# Refining a nanobody against a Tox-REase-9 domain-containing protein

The target, a Tox-REase-9 domain-containing protein from Actinomycetes, possibly a single domain of it: MSYKNALGAGCDFEVTLPSGLRPDAVDWKNRVVRELKSDAKSSQATGRRQLKQYVAELEEMTGQSWTGHLDTYKRFG

The starting nanobody (VHH): QVQLVESGGGLAKPGGSLRLSCVATGTIYRINIMGWYRQAPGKDRELVAEINSYGDTKYADSVKGRFTISRDDAKNAVYLQMSDLKSEDTAVYYCNIIALIVRGKRTPLGSYWGQGTRVTVSS

Modelled complex:
């Protein structure tokens, strides 16, 4: 099942933030921004840094609290 | 391009009612949040009410029970029904949307503001 199908309706994909950053999914109902990375430690670390930036922008823009959520997929398949 | 046009402001007496309207036009893909803010002379702009695309609302404590926000997605419109108006409600009211805009193959997220409509509550 693809990442978009797993998250379903209610998420926006292909969002470009004012800074030019592009989170993988924005869940407006739950105020969660998501990033998909492989399970490699370096990829996960990158994803967490990106999520901090996405959250900061969304909180500034909306005046509401947001949560970053890292999703992972297995490499080697 | 996105344009917001507010209407419905004016003069009211204490205890009276007004209904503000705001219509968004332009290359809008999806409006995620619509809201009303206000700014009284000498004060900072403050949130009055907002509504997301799921119907969830948030109100300033000072207006709870007196103001009702609603949206009409077919018209890309947001409304503020103001009842039991008080002198402290006197301000310029601004419409705001947070929306995805169509720009080529991209849908950038932006925050857009109207020019404001003045509400004066006085005896």

The site was mostly loop, comprising target G10, D12 through P18, R22, W28, K29 and Q64, with L58, M61 and T62 in helices. The nanobody engaged it through all three CDRs, its binding loops. Numbering runs sequentially along each chain and follows no antibody scheme. All structures and outcomes here were computed, and no affinity was measured.

## 1. R106W

Binder R106, in CDR3, lay near the like charge of target R22. The predicted affinity of R106W matched that of the running best, the starting design, so the replacement was not kept.

The tryptophan packed against R22. Exchanging a possible repulsion for an aromatic contact brought no net gain, suggesting that the neighboring charges cost little.

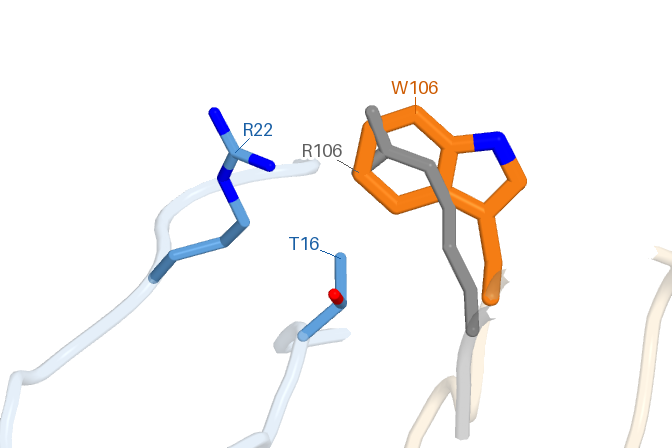
R106W near target T16 and R22, with the old side chain in gray, the new one in orange and target residues in blue. In every panel, a dashed line is a polar contact in that particular model; the discussion ignores those that don't recur across predictions.

## 2. L100P and L109A

In CDR3, L100 rested on target D12 and V15. L109 touched target V15, W28 and M61 and made a backbone hydrogen bond with T16. The double variant was predicted to bind far less tightly than the running best and was dropped.

No reliable pose emerged. Proline constrains the backbone and alanine removes most of leucine's greasy surface, so either could have been responsible.

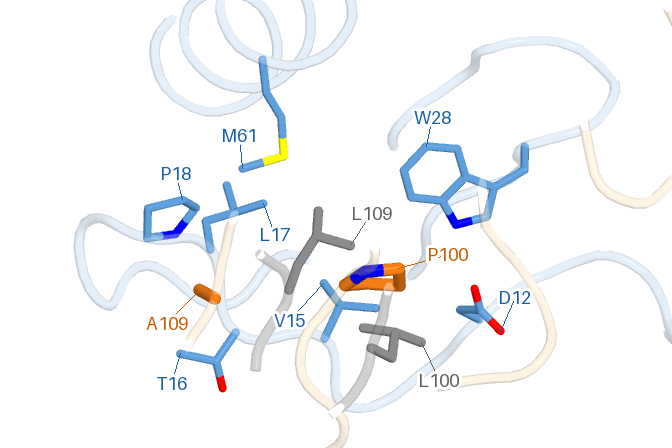
L100P and L109A laid onto the earlier pose, with target D12, V15, T16, W28 and M61.

## 3. L100I and R106G

This step replaced binder L100, which touched target D12 and V15, and R106, which lay beside target R22. The modelled effect on binding was unfavorable, and both were reverted.

I100 kept D12 but lost V15. G106 hydrogen-bonded to target T16 through its backbone, binder T107 shifted its bond from target E14 to T16, and binder E50 and K58 packed on target Q64. These gains may not have offset the lost hydrophobic contact, though the step could not separate the two replacements.

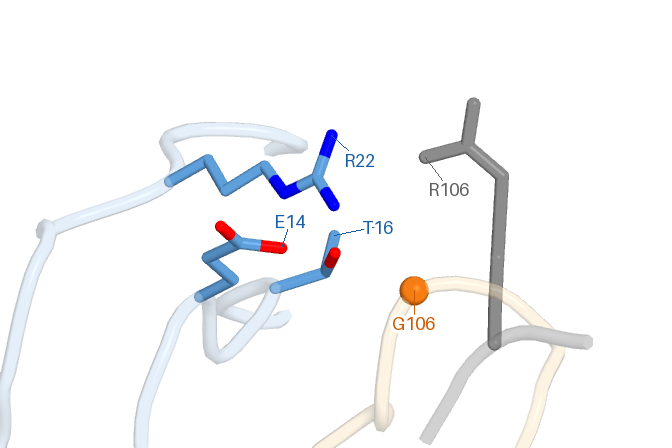
R106G with target E14, T16 and R22.

## 4. K58I

Binder K58, in CDR2, only grazed target G63. For K58I, computed affinity showed no real departure from the running best, which stayed in place.

The isoleucine brushed target R31 and Q64. Binder R30 gained packing on target D12, while binder E50 lost its hydrogen bond to Q64. Position 58 seemed too peripheral to matter much.

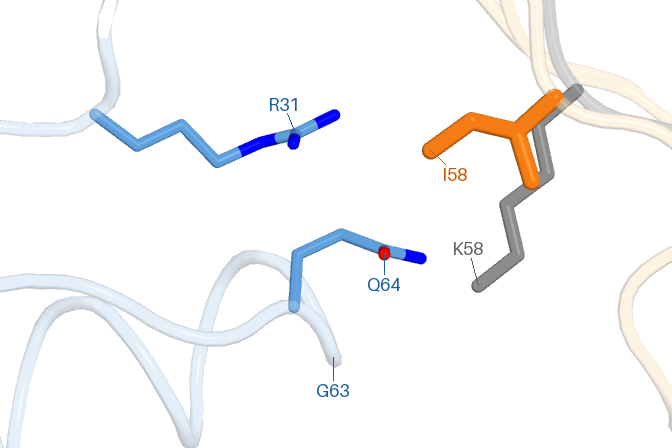
K58I with target R31, G63 and Q64.

## 5. Y54H and I98L

CDR2's Y54 hydrogen-bonded to the backbone of target G10 and lay against W28 and K29. CDR3's I98 sat on target M61 and T62. The variant's complex was predicted to be weaker than that of the running best, and it was set aside.

H54 retained only K29, while L98 kept M61 and traded T62 for W28. The smaller, more polar histidine may have covered its patch poorly, but the shift at position 98 could also have contributed.

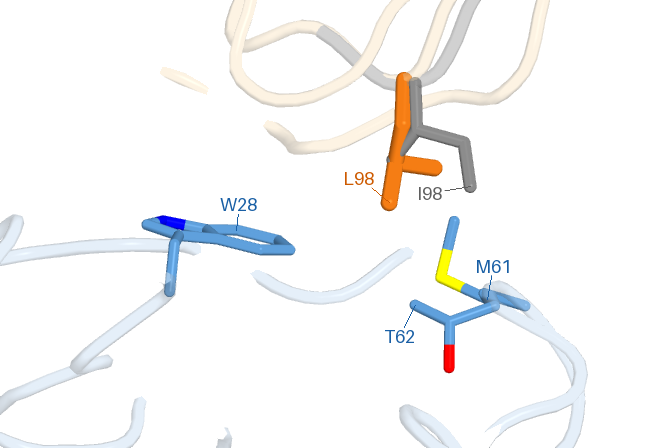
I98L with target W28, M61 and T62.

## 6. N32F and T107A

N32, in CDR1, hydrogen-bonded to target D12 and touched W28. T107, in CDR3, bonded to the backbone of target E14. Replacing both had a strongly unfavorable effect on predicted binding, so neither change was kept.

The variant could not be placed on the target with confidence. Phenylalanine may have crowded W28, or alanine may have loosened CDR3's hold on the target loop.

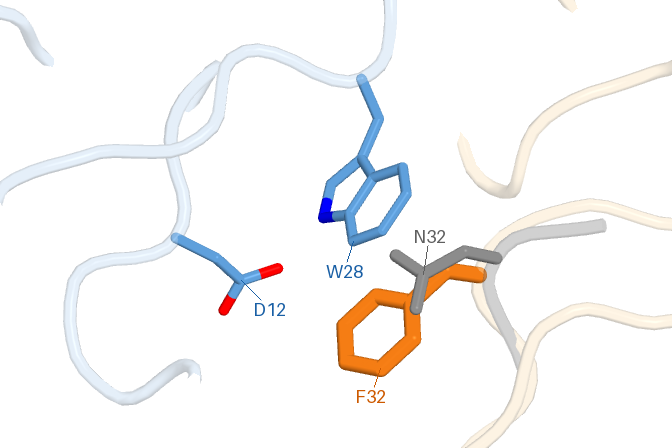
N32F with target D12 and W28.

## 7. R30L and N32Y

Both CDR1 residues engaged target D12, R30 by a salt bridge and N32 by a hydrogen bond, and N32 also touched W28. Predicted affinity declined from the running best, and the pair was discarded.

The nanobody adopted a different pose, in which L30 had no lasting contact and Y32 touched only W28. Losing both polar links to D12, adding a bulky ring, or the two together may have displaced it.

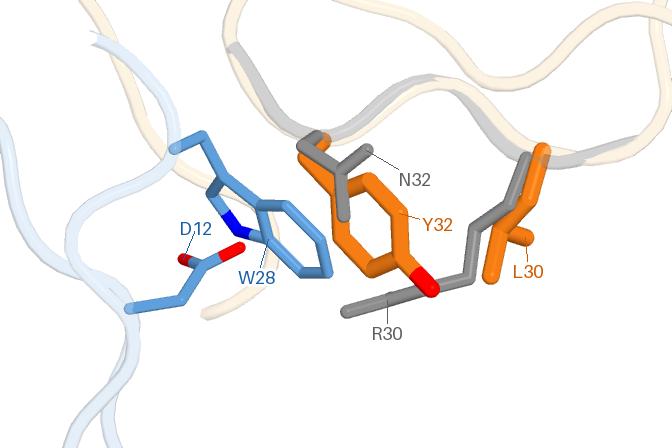
R30L and N32Y with target D12 and W28, the old binder laid onto the new pose.

## 8. Y54F and R106W

Binder Y54 bonded to the backbone of target G10 and packed on W28 and K29, while R106 faced target R22. This variant was predicted to bind more tightly and became the running best, carrying both replacements forward.

F54 gave up the hydrogen bond but packed against G10, W28 and K29. W106 lay against target E14 and R22. Since R106W alone had been neutral, Y54F probably mattered, whether by itself or with the tryptophan. A hydroxyl must shed water to enter an interface, and its bond may not have repaid that cost.

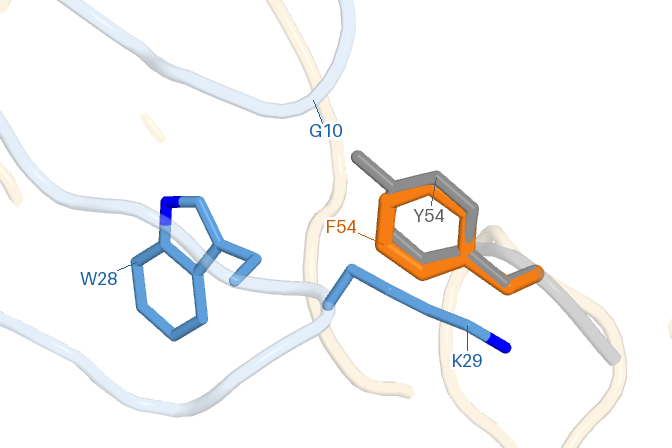
Y54F with target G10, W28 and K29.

## 9. L100W and W106K

Binder L100 touched target D12 and V15, and W106 rested on target E14 and R22. The computed effect of replacing them was very unfavorable, and the running best stood.

No dependable pose was found. Tryptophan may have been too large for the leucine's place. Lysine restored a positive charge near R22, but arginine had been tolerated there, making position 100 the likelier, though unproven, culprit.

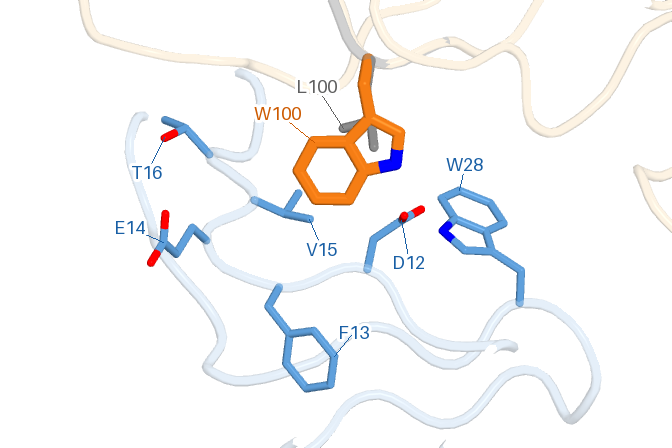
L100W laid onto the earlier pose, with target D12 through T16 and W28.

## 10. L109I

Binder L109 made a backbone hydrogen bond with target T16 and packed on W28 and M61. With L109I, modelled affinity fell below the running best, so leucine stayed.

I109 preserved the T16 bond and W28 contact but touched target L17 in place of M61. Binder W106 also gained a backbone bond to T16. Isoleucine branches closer to the backbone than leucine, which probably kept it from reaching the methionine.

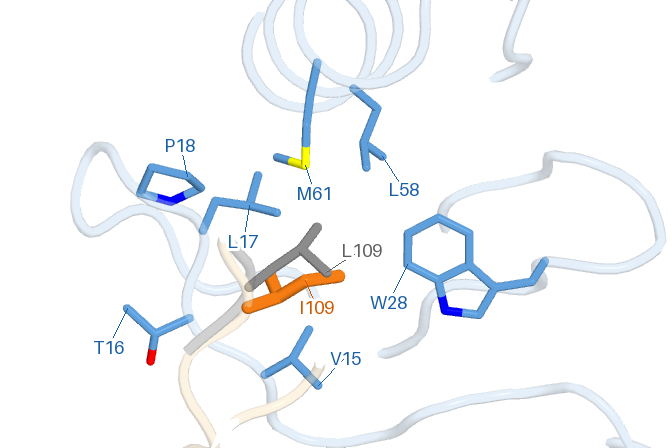
L109I with target V15, T16, L17, W28 and M61.

## 11. L100I

Binder L100, lying against target D12 and V15, was now replaced on its own. The L100I variant was expected to bind less tightly than the running best and was not retained.

As in step 3, isoleucine kept D12 and lost V15. Added packing of binder E50 and K58 on target Q64, and of binder K105 on target E14, did not compensate. Leucine's reach toward V15 therefore appeared important.

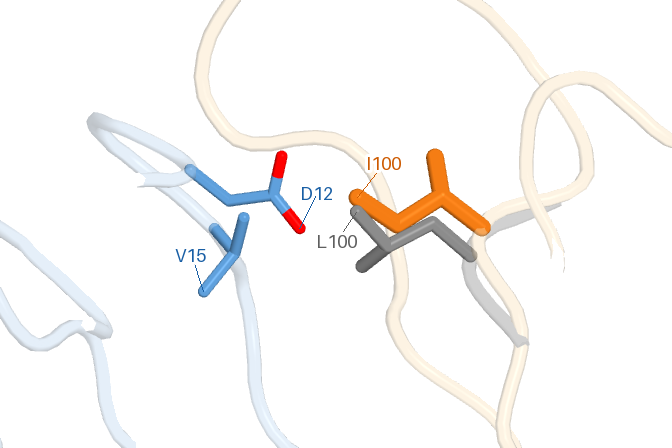
L100I with target D12 and V15.

## 12. F54M

Binder F54 covered target G10, W28 and K29. The predicted effect of F54M on binding was unfavorable, and phenylalanine remained.

Methionine touched only K29, just as histidine had. Hydrophobicity alone seemed insufficient, and a flat, six-membered ring was probably needed to span this patch.

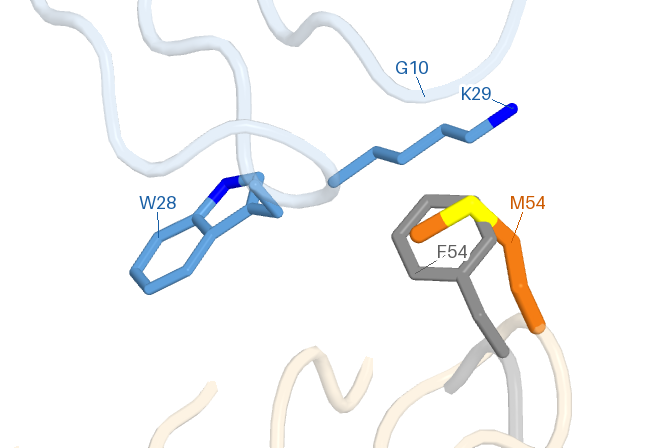
F54M with target G10, W28 and K29.

## 13. T107R

In the running best, binder T107 made only glancing contact with target F13 through T16. T107R improved the predicted affinity and was carried forward as the new running best.

R107 hydrogen-bonded to the backbone of target F13, and its own backbone bonded with those of E14 and T16. Arginine's long side chain can donate hydrogen bonds to distant carbonyls, and this probably helped fasten CDR3 along the target loop. No salt bridge was seen.

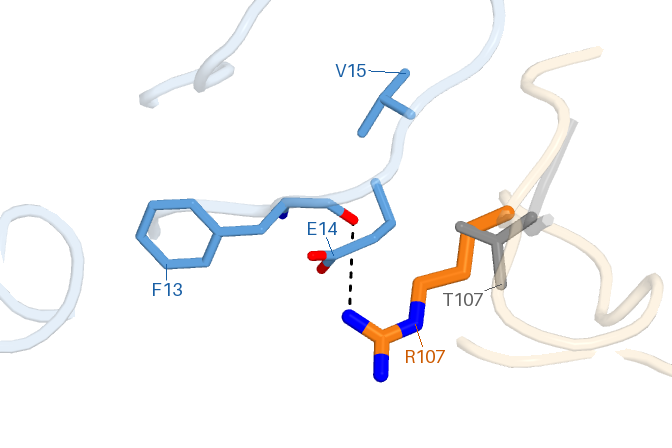
T107R with target F13, E14 and V15.

## 14. P108D

Binder P108, in CDR3, skimmed target T16. The P108D variant was computed to bind about as tightly as the running best, so proline was left in place.

Aspartate likewise only skimmed T16. Although both neighboring residues gripped the target, this side chain apparently contributed little.

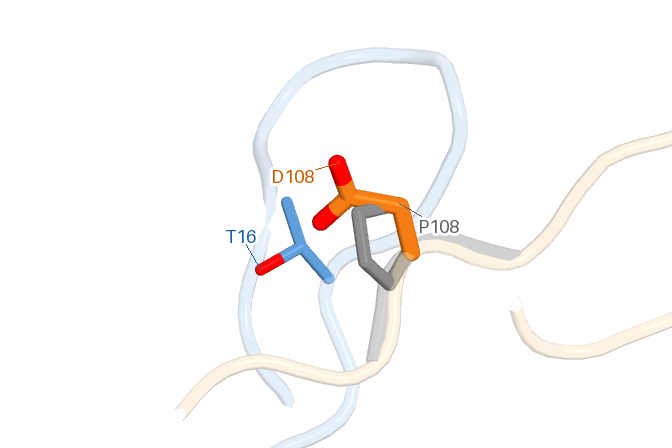
P108D with target T16.

## 15. N32P and W106R

Binder N32 hydrogen-bonded to target D12 and touched W28, while W106 packed on target E14 and R22. The pair had a favorable effect on predicted binding, and the variant became the running best.

P32 kept the W28 contact without the D12 bond. R106 packed on R22 despite their like charges, and binder F54 regained packing on target G10, which had lapsed. A compact proline may have stiffened CDR1 while fitting beside W28 better than the aromatic rings tried earlier. The tie in step 1 hinted that proline mattered more, but neither replacement was tested alone in this background.

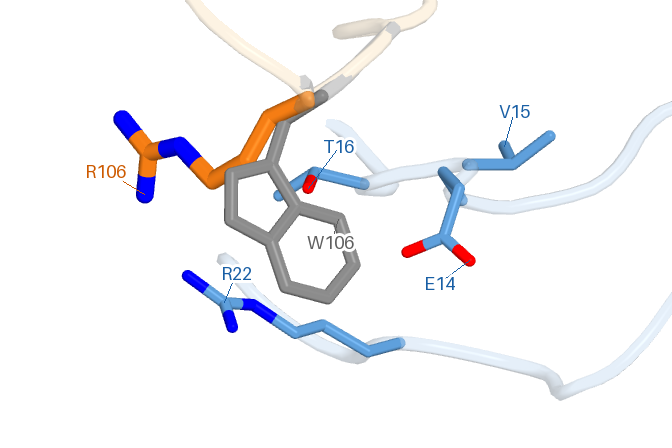
W106R with target E14, V15, T16 and R22.

## 16. Y29R

Binder Y29, in CDR1, lightly touched target D12. Y29R lowered predicted affinity relative to the running best and was not kept.

The arginine made no persistent target contact, despite the acidic residue nearby. So small a change in contacts did not explain the decline.

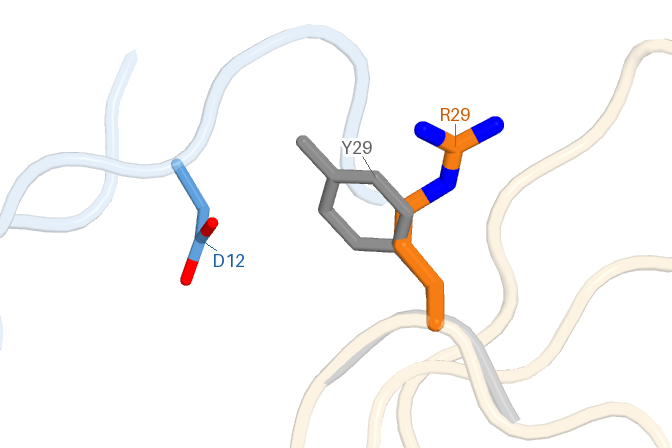
Y29R with target D12.

## The final design

The best design overall came from step 15: QVQLVESGGGLAKPGGSLRLSCVATGTIYRIPIMGWYRQAPGKDRELVAEINSFGDTKYADSVKGRFTISRDDAKNAVYLQMSDLKSEDTAVYYCNIIALIVRGKRRPLGSYWGQGTRVTVSS

It carried N32P, Y54F and T107R, with position 106 back at its original arginine. It was predicted to bind far better than the start, and its interface was modelled with confidence.

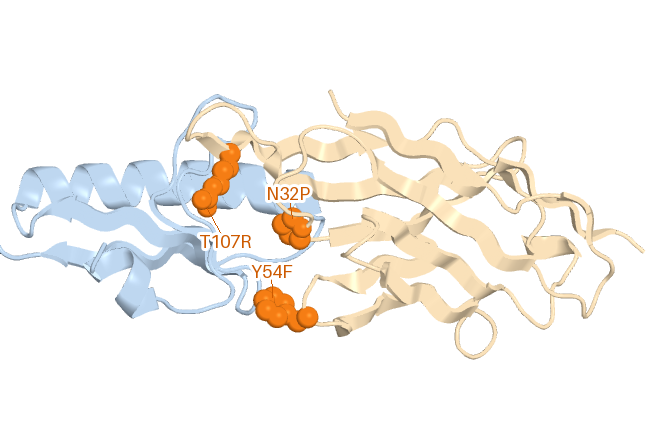
The final complex, with the target in pale blue, the binder in pale orange and side chains that differ from the start as orange spheres.

## What this target wants from a binder

The predictions favored closely fitted hydrophobic side chains around target W28, V15 and M61. On the binder, that meant phenylalanine at 54 across target G10, W28 and K29, leucine at 100 reaching V15, and leucine at 109 on W28 and M61. Binder I33 and I98 completed the patch near target T62, and compact P32 sat beside W28.

Among polar contacts, they favored arginine at binder 107, with CDR3 hydrogen-bonded along the backbone of target F13, E14 and T16. The final model also kept binder R30's salt bridge to target D12 and binder E50's bond to target Q64, though neither was tested alone. Binder positions 58, 106 and 108 each tolerated a substitute.

The predictions disfavored isoleucine at binder 100 or 109, methionine at 54 and arginine at 29. Large aromatics at 32 or 100, proline at 100, histidine at 54 and alanine at 107 or 109 also look risky, although each was tried only alongside another replacement.